Nanobody substitutions at the surface of GlcG

The surface of the bacterial protein GlcG covered by this nanobody combines helices, loops and a stretch of strand. Proline, valine, methionine and isoleucine side chains make it partly hydrophobic, with polar and charged groups nearby.

Target sequence: MATKPILTLEDAKRVAAAADTEAQANAWKVVIAVVDDGGHLLYLQRSHDTQFGSVETAIAKAHAAVAFQRPTKASEDAVLSGRLIHLALPGVIPAEGGVPLMRDGLIVGGLGISGVRSFQDGQIAQAGANAL

Starting nanobody: QVQLVESGGGLVQAGGSLRLSCAASGATSSIYSMTWFRQAPGKEREFVAAVNTFMDSTTYLPSVKGRFTISRDNAKNTVYLQMSSLKPEDTAVYYCGGGTNFNVRKPESAKYWGQGTQVTVSS

Co-folded model of the target and the binder:
């Protein structure tokens, strides 16, 4: 039986704090969602004035990043370049803002950001993921 | 498509150093990981070191950590493996793998492969 690191709630809060710092430095209002390596929600925070549609979107971006083991930007780029099949694949979110969270070369969870433009969501996501 | 070309292998005495190179060409923007694996005769391919090209993070096999360093030259689309303090057990064919996801440790996660470069460490 193999073992792997897990993402703790404390880890999720540290990731979210770094993401929030980046968002606040830019006056961006977002939802921040962190999921474990099974795609299940560990932590969510929403700036109270962020559109509530961003709640489900942030969670979906975090989930997709884990499920497909790459940033959701990859699917956005694929769609924008004409690979429309990505729109039909179950669980694909073709919008930047979702990234895998890594420890010791293994994916331990996902981070999803929604509330501003997709490249800005992505900037916040990278700042959060880098804090792990 | 992505093409990977390794170079830099050779024969070296124990305690010596080598630098391996993996030059990438083609649609490299879809590559999120560049990983070195090695395979000794009769053994399974073994993860050695990886760089995540999205976040610039690195990961090492514990037995090579502190002796090997993986690095990138983005202008040349090249990944290097600097090997120091080489031991006979480091003898293997070294392969460069390129992955389209963040999973760096398993050979099956690499989509693109180089042909390999032989490293032989004599006692």
């Amino acid at each position: 039986m193999a073992t792997k690191p897990i993402l703790t709630l404390e880890d999720a809060k540290r990731v979210a704090a770094a993401a929030d710092t980046e968002a606040q430095a830019n006056a961006w209002k977002v939802v921040i969602a962190v999921v474990d390596d099974g795609g299940h929600l560990l932590y969510l925070q929403r700036s109270h004035d962020t559109q509530f549609g961003s709640v489900e979107t942030a969670i979906a971006k975090a989930h997709a990043a884990v499920a497909f083991q790459r940033p959701t930007k990859a699917s956005e780029d694929a769609v924008l370049s004409g690979r429309l099949i990505h729109l039909a694949l179950p669980g694909v979110i073709p919008a930047e803002g979702g990234v895998p969270l890594m420890r010791d070369g293994l994916i331990v969870g996902g981070l999803g950001i929604s509330g501003v433009r997709s490249f800005q969501d992505g900037q916040i996501a990278q700042a959060g993921a880098n804090a792990l | 498509q992505v093409q990977l070309v390794e170079s830099g292998g050779g024969l070296v005495q124990a305690g010596g150093s080598l630098r391996l190179s993996c030059a990438a060409s083609g649609a490299t923007s879809s590559i999120y990981s560049m990983t070195w694996f090695r395979q000794a005769p009769g053994k399974e391919r073994e993860f050695v070191a990886a760089v995540n090209t999205f976040m610039d993070s690195t990961t090492y096999l514990p037995s090579v950590k502190g002796r090997f360093t993986i690095s990138r030259d983005n202008a040349k689309n090249t990944v290097y493996l600097q090997m120091s303090s080489l031991k006979p057990e480091d003898t293997a064919v070294y392969y460069c793998g390129g992955g389209t996801n963040f999973n760096v440790r398993k050979p099956e996660s690499a989509k693109y492969w180089g042909q390999g470069t032989q490293v032989t460490v004599s006692s």

Residues are numbered sequentially along each chain, without an antibody numbering scheme. The structures and binding effects are computed, not measured, and may be mistaken. Each trial modified the working design, the best found up to then, and was compared with it.

Trial 1. Y32V, in CDR1, weakened predicted binding. The binder's Tyr32 had rested against target Arg70, Pro71 and Ala74, and the variant could not be placed reliably. Valine may be too short to cover that patch.

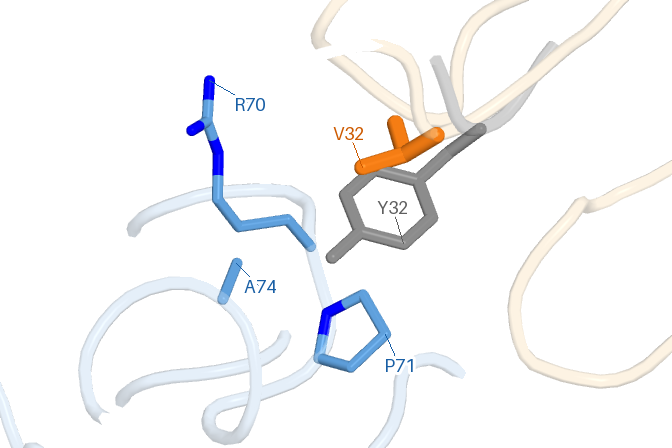
Y32V beside target Arg70, Pro71 and Ala74, with the old side chain gray, the new one orange and target residues blue. Dashes in these pictures mark polar contacts in a single prediction; some don't hold up in repeat predictions, and the text doesn't count them.

Trial 2. F102D, in CDR3, gave a poorer predicted binder. The binder's Phe102 had made a backbone-to-backbone hydrogen bond with target Gln69 and nestled against Pro71, Pro100, Met102 and Ile107. No dependable complex emerged, plausibly because a charged aspartate suits such greasy surroundings badly.

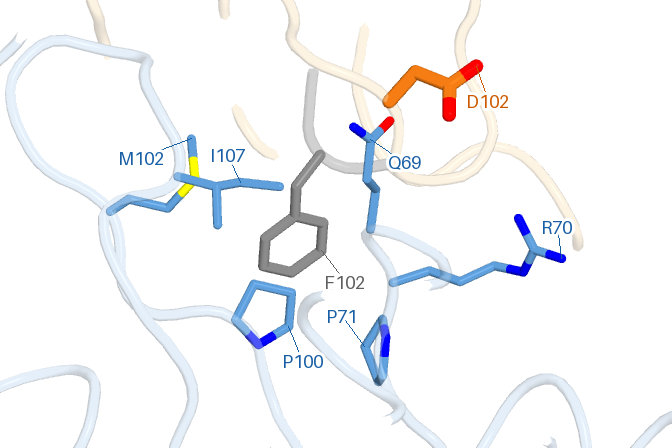
F102D, overlaid on the earlier pose, with target Gln69, Pro71, Pro100, Met102 and Ile107.

Trial 3. F54L, in CDR2, was predicted to be damaging. The binder's Phe54 had touched target Pro71, Val99 and Gln126, its backbone hydrogen-bonding to Gln126. Leucine left the pose uncertain, suggesting that hydrophobicity alone cannot replace a flat ring here.

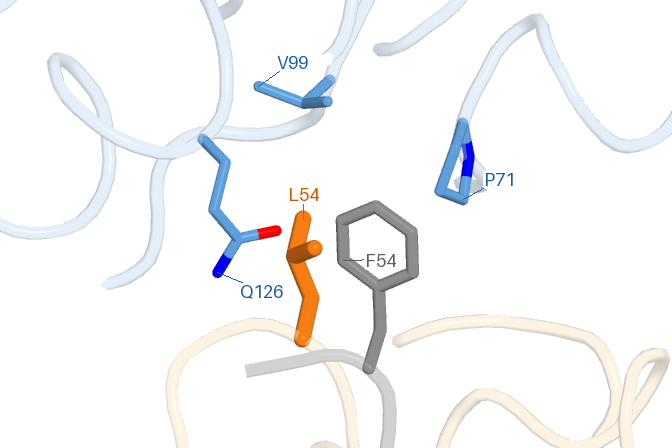
F54L with target Pro71, Val99 and Gln126.

Trial 4. With T100V and N101S together in CDR3, predicted binding was weaker. The binder's Thr100 had only grazed target Arg70, while Asn101 lay against target Gln69. The variant's placement was unclear, and neither substitution can be blamed individually.

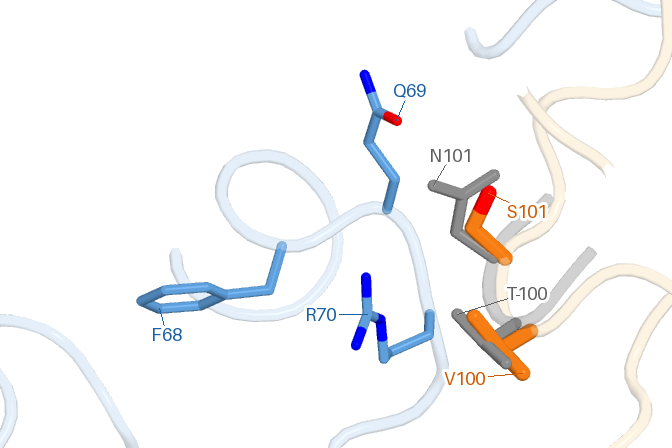
T100V and N101S near target Phe68, Gln69 and Arg70.

Trial 5. N101E made a poorer predicted binder. The binder's Asn101 had leaned on target Gln69, and glutamate yielded no trustworthy model. That modest contact does not explain the loss.

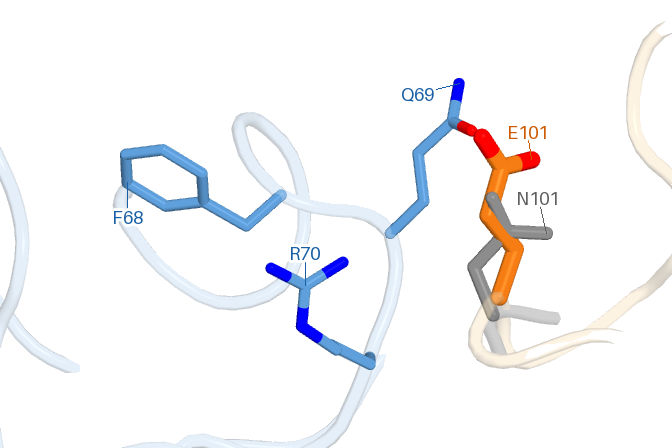
N101E, overlaid on the earlier pose, near target Phe68, Gln69 and Arg70.

Trial 6. F54Y made predicted binding much stronger and entered the working design. Like phenylalanine, the binder's Tyr54 packed against target Pro71, Val99 and Gln126, but it also reached Lys73 and hydrogen-bonded to Glu96, although the backbone bond to Gln126 dropped out. The added hydroxyl probably supplied a polar anchor while the ring preserved the fit. Binder Met55 and Phe102 also gained contact with target Val99, while Tyr32 lost target Arg70 and Val104 lost target Gly105.

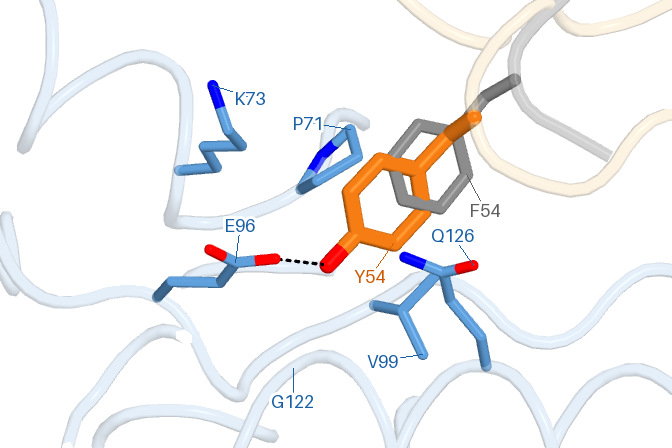
F54Y with target Pro71, Lys73, Glu96, Val99 and Gln126.

Trial 7. The CDR3 pair F102Y and R105H was predicted to be very damaging. The binder's Phe102 had occupied the hydrophobic patch, and its Arg105 had hydrogen-bonded to the backbone of target Asp104. No convincing pose remained. A buried hydroxyl or the shorter histidine could each be responsible.

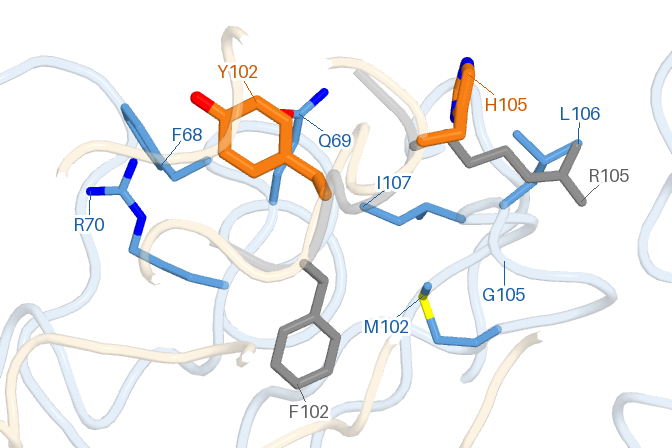
F102Y and R105H, overlaid on the earlier pose, near target Gln69, Met102, Gly105 and Ile107.

Trial 8. Combining Y54L with R105T gave a far poorer predicted binder, with no reliable placement. Leucine cannot reproduce the bond from binder Tyr54 to target Glu96, and threonine may not reach the backbone of target Asp104 as arginine did. Trial 3 makes leucine a likely contributor, though threonine's share is unknown.

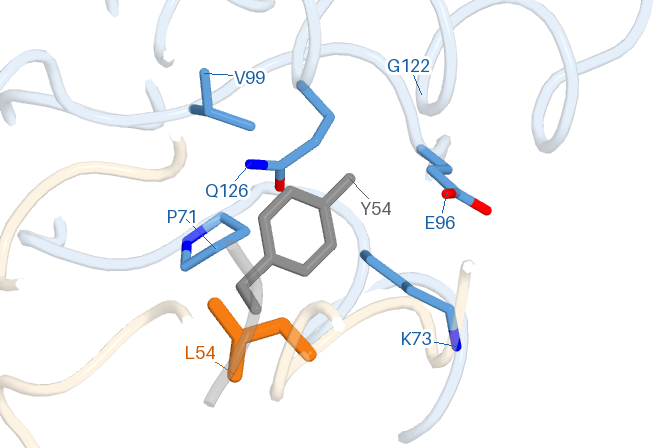
Y54L with target Pro71, Lys73, Glu96, Val99 and Gln126.

Trial 9. After N101Q, predicted binding was much weaker. The binder's Asn101 had by then been touching target Gln69 and Arg70. Glutamine adds just one methylene, yet the complex became uncertain, which those contacts do not account for.

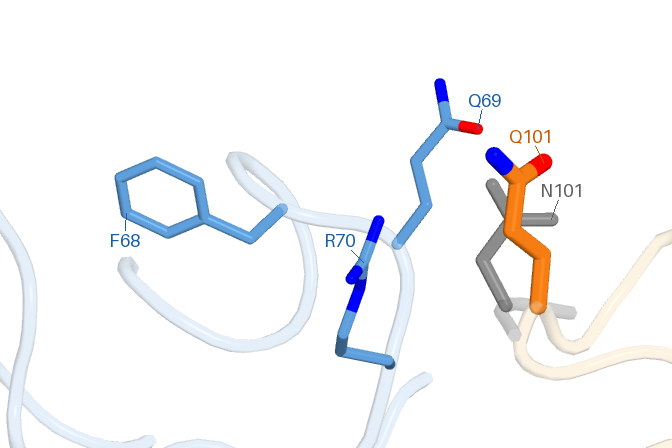
N101Q near target Phe68, Gln69 and Arg70.

Trial 10. T100E was predicted to be advantageous and was carried forward. The binder's Thr100 had hydrogen-bonded to target Arg70 through the backbone, whereas Glu100 lay against that arginine and formed a salt bridge, so complementary charge probably helped. Binder Asn101 also gained a hydrogen bond to target Gln69, and Asn103 engaged target Ile107, while Met55 slipped off target Val99.

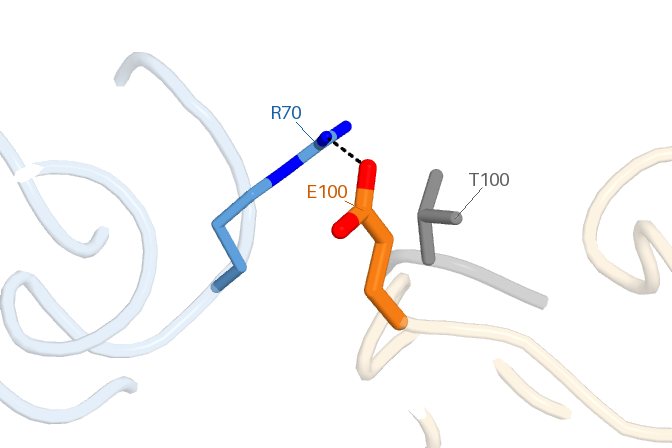
T100E beside target Arg70.

Trial 11. Y54A with F102Y produced a much poorer predicted binder. The binder's Tyr54 and Phe102 had both rested on target Pro71 and Val99, and the variant lacked a credible pose. Removing one ring and making the other more polar could both hurt, but their effects were not separated.

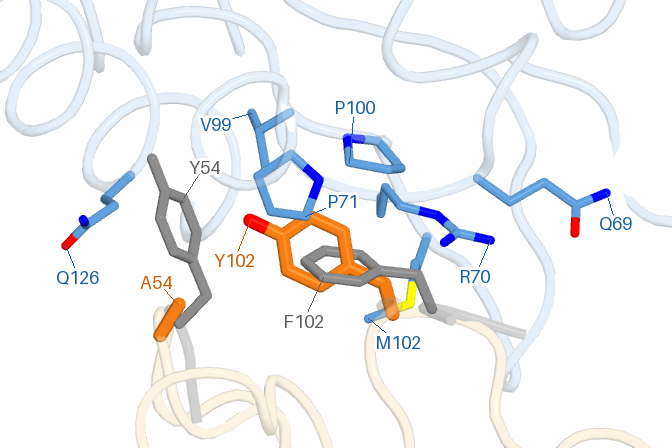
Y54A and F102Y, overlaid on the earlier pose, with target Pro71, Val99, Pro100, Met102 and Gln126.

Trial 12. S33V in CDR1 and M55L in CDR2 together strengthened predicted binding, and both were kept. Binder position 33 made no consistent target contact before or after. Leu55 retained methionine's packing against target Ala129 and Asn130 and added Val99, but lost the backbone bond to Asn130. Binder Tyr54 regained its backbone bond to target Gln126 and left Lys73, while binder Asn103 released target Ile107. Better hydrophobic packing is one possible explanation, as is an indirect effect of valine.

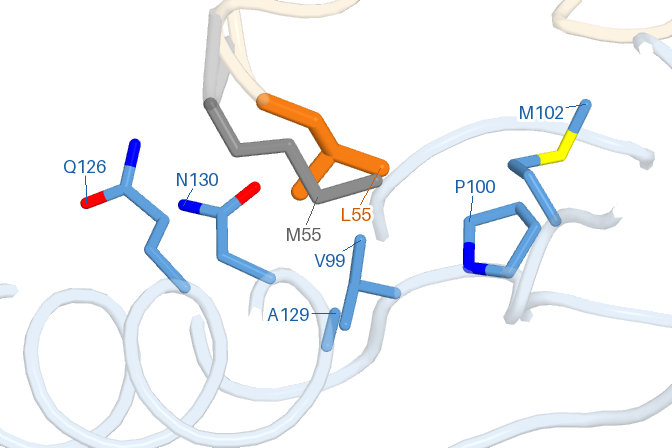
M55L with target Val99, Ala129 and Asn130.

Trial 13. Y54G sharply weakened predicted binding. Glycine has no side chain to pack against target Pro71, Val99 and Gln126 or bond to Glu96, as binder Tyr54 had. Losing that anchor probably explains why no firm pose was found.

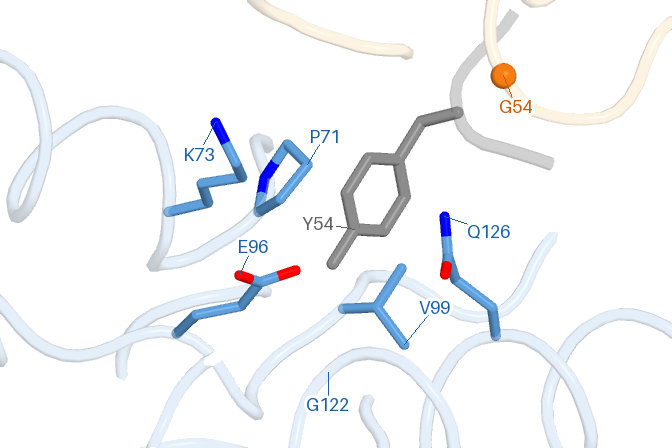
Y54G, overlaid on the earlier pose, with target Pro71, Glu96, Val99 and Gln126.

Trial 14. Y32M plus the CDR2 substitution T59E was predicted to be highly damaging. The binder's Tyr32 had covered target Pro71 and Ala74, and its Thr59 had touched target Gly105. The resulting model was unreliable. Either the missing ring or a new negative charge near target Asp104 might be the cause.

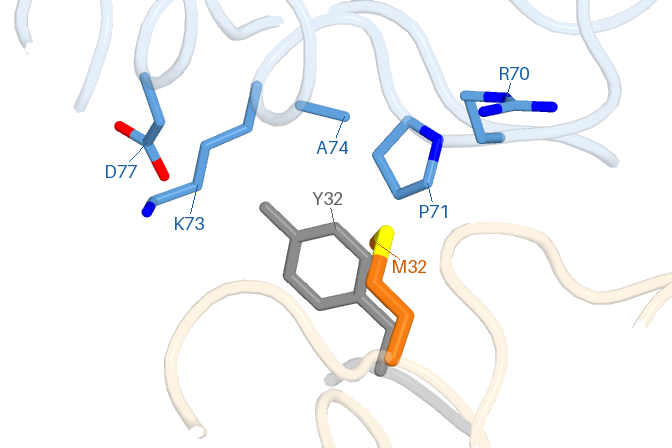
Y32M, overlaid on the earlier pose, with target Arg70, Pro71 and Ala74.

Trial 15. With Y54W and N101Y, the nanobody was a far poorer predicted binder. Its Tyr54 and Asn101 had hydrogen-bonded to target Glu96 and Gln69, respectively, and the variant's position was unresolved. Tryptophan is bulkier and lacks the hydroxyl, but this pair alone could not assign the blame.

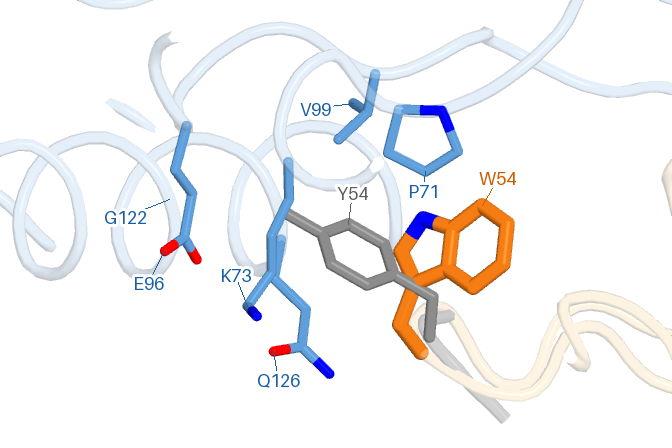
Y54W with target Pro71, Lys73, Glu96, Val99 and Gln126.

Trial 16. N101Y by itself was predicted to be tolerated, with about the same standing, so the working design stayed unchanged. The binder's Tyr101 traded asparagine's hydrogen bond to target Gln69 for packing against Gln69 and Arg70. Binder Asp56 gained hydrogen bonds to target Asn130 and Leu55 reached target Gln126, while Glu100 lost its packing on target Arg70. This pointed to tryptophan as the main problem in trial 15.

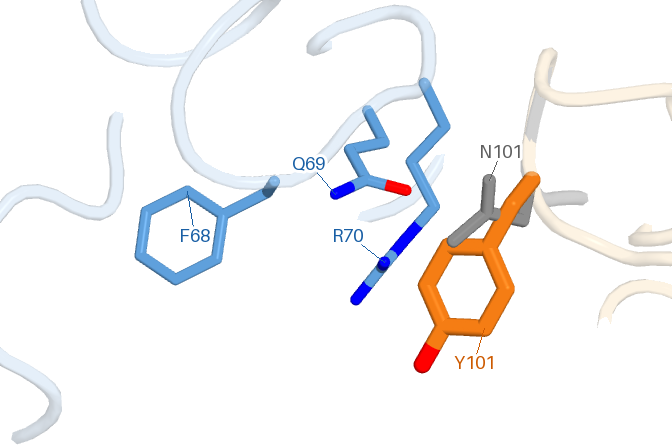
N101Y near target Phe68, Gln69 and Arg70.

Trial 17. Y54K left predicted binding much weaker. Lysine might in principle pair with target Glu96, but no well-defined complex formed in the model. A flexible, charged chain presumably cannot match the binder's tyrosine ring against target Pro71 and Val99.

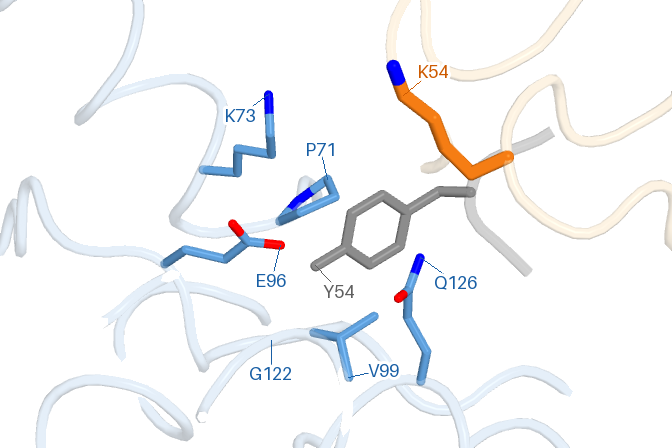
Y54K, overlaid on the earlier pose, with target Pro71, Lys73, Glu96 and Val99.

Trial 18. L55I with the CDR3 substitution N103L gave a better predicted binder, and both were adopted. The binder's Ile55 kept target Ala129 but exchanged Val99 and Asn130 for Met102. Leu103 packed against target Gln69, which asparagine had only brushed. Binder Tyr32 gained a hydrogen bond to the backbone of target Ala74, and Asp56 bonded to target Asn130. However, binder Glu100 lost its packing and salt bridge with target Arg70, and Asn101 its bond to target Gln69. The gains apparently outweighed the losses, though neither substitution can take sole credit.

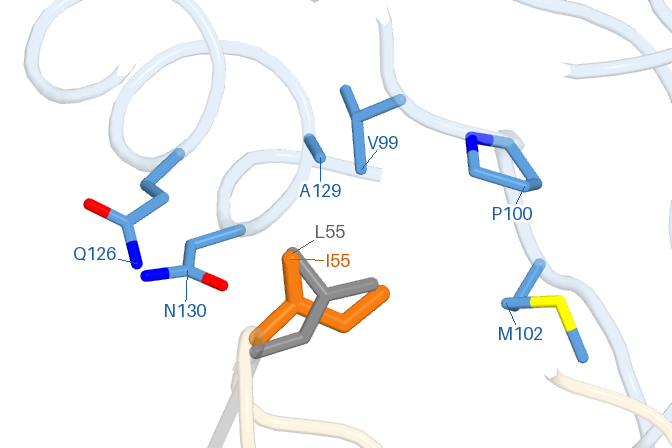
L55I with target Val99, Met102, Ala129 and Asn130.

This last design was the best overall, carrying S33V, F54Y, M55I, T100E and N103L. It was a far better predicted binder than the starting nanobody, with a confidently modelled interface.

Final nanobody: QVQLVESGGGLVQAGGSLRLSCAASGATSSIYVMTWFRQAPGKEREFVAAVNTYIDSTTYLPSVKGRFTISRDNAKNTVYLQMSSLKPEDTAVYYCGGGENFLVRKPESAKYWGQGTQVTVSS

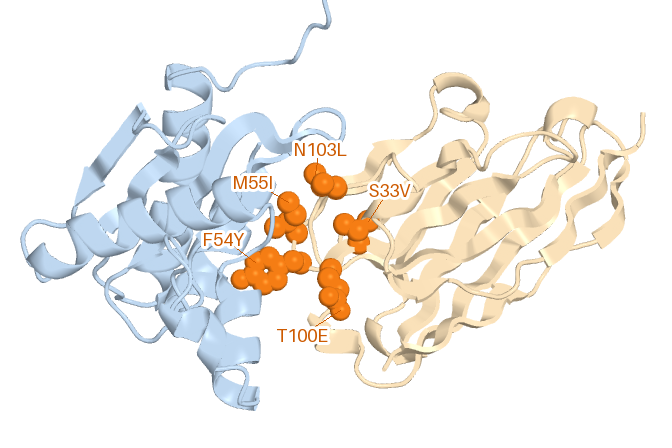
The final complex, with the target pale blue, the binder pale orange and side chains that differ from the start as orange spheres.

For this target, the predictions favor aromatic side chains gathered around its Pro71. Binder position 54 prefers tyrosine, whose ring covers target Val99 and Gln126 while it bonds to Glu96. Phenylalanine at binder position 102 suits the hydrophobic patch of target Val99, Pro100, Met102 and Ile107, and tyrosine at binder position 32 covers target Ala74.

Around that core, the models favor glutamate at binder position 100, although its salt bridge did not persist. Branched hydrophobic residues at 33, 55 and 103 also fared well, but only in paired substitutions. Binder Asp56 and Arg105 supply hydrogen bonds to target Asn130 and the Asp104 backbone, and position 101 accepts asparagine or tyrosine.

The predictions argue against non-aromatic residues and probably tryptophan at binder position 54, valine at 32, aspartate at 102, and glutamate or glutamine at 101. Tyrosine at 102, methionine at 32 and replacements at 59 or 105 appeared only in unfavorable pairs, so they remain suspect without being individually ruled out.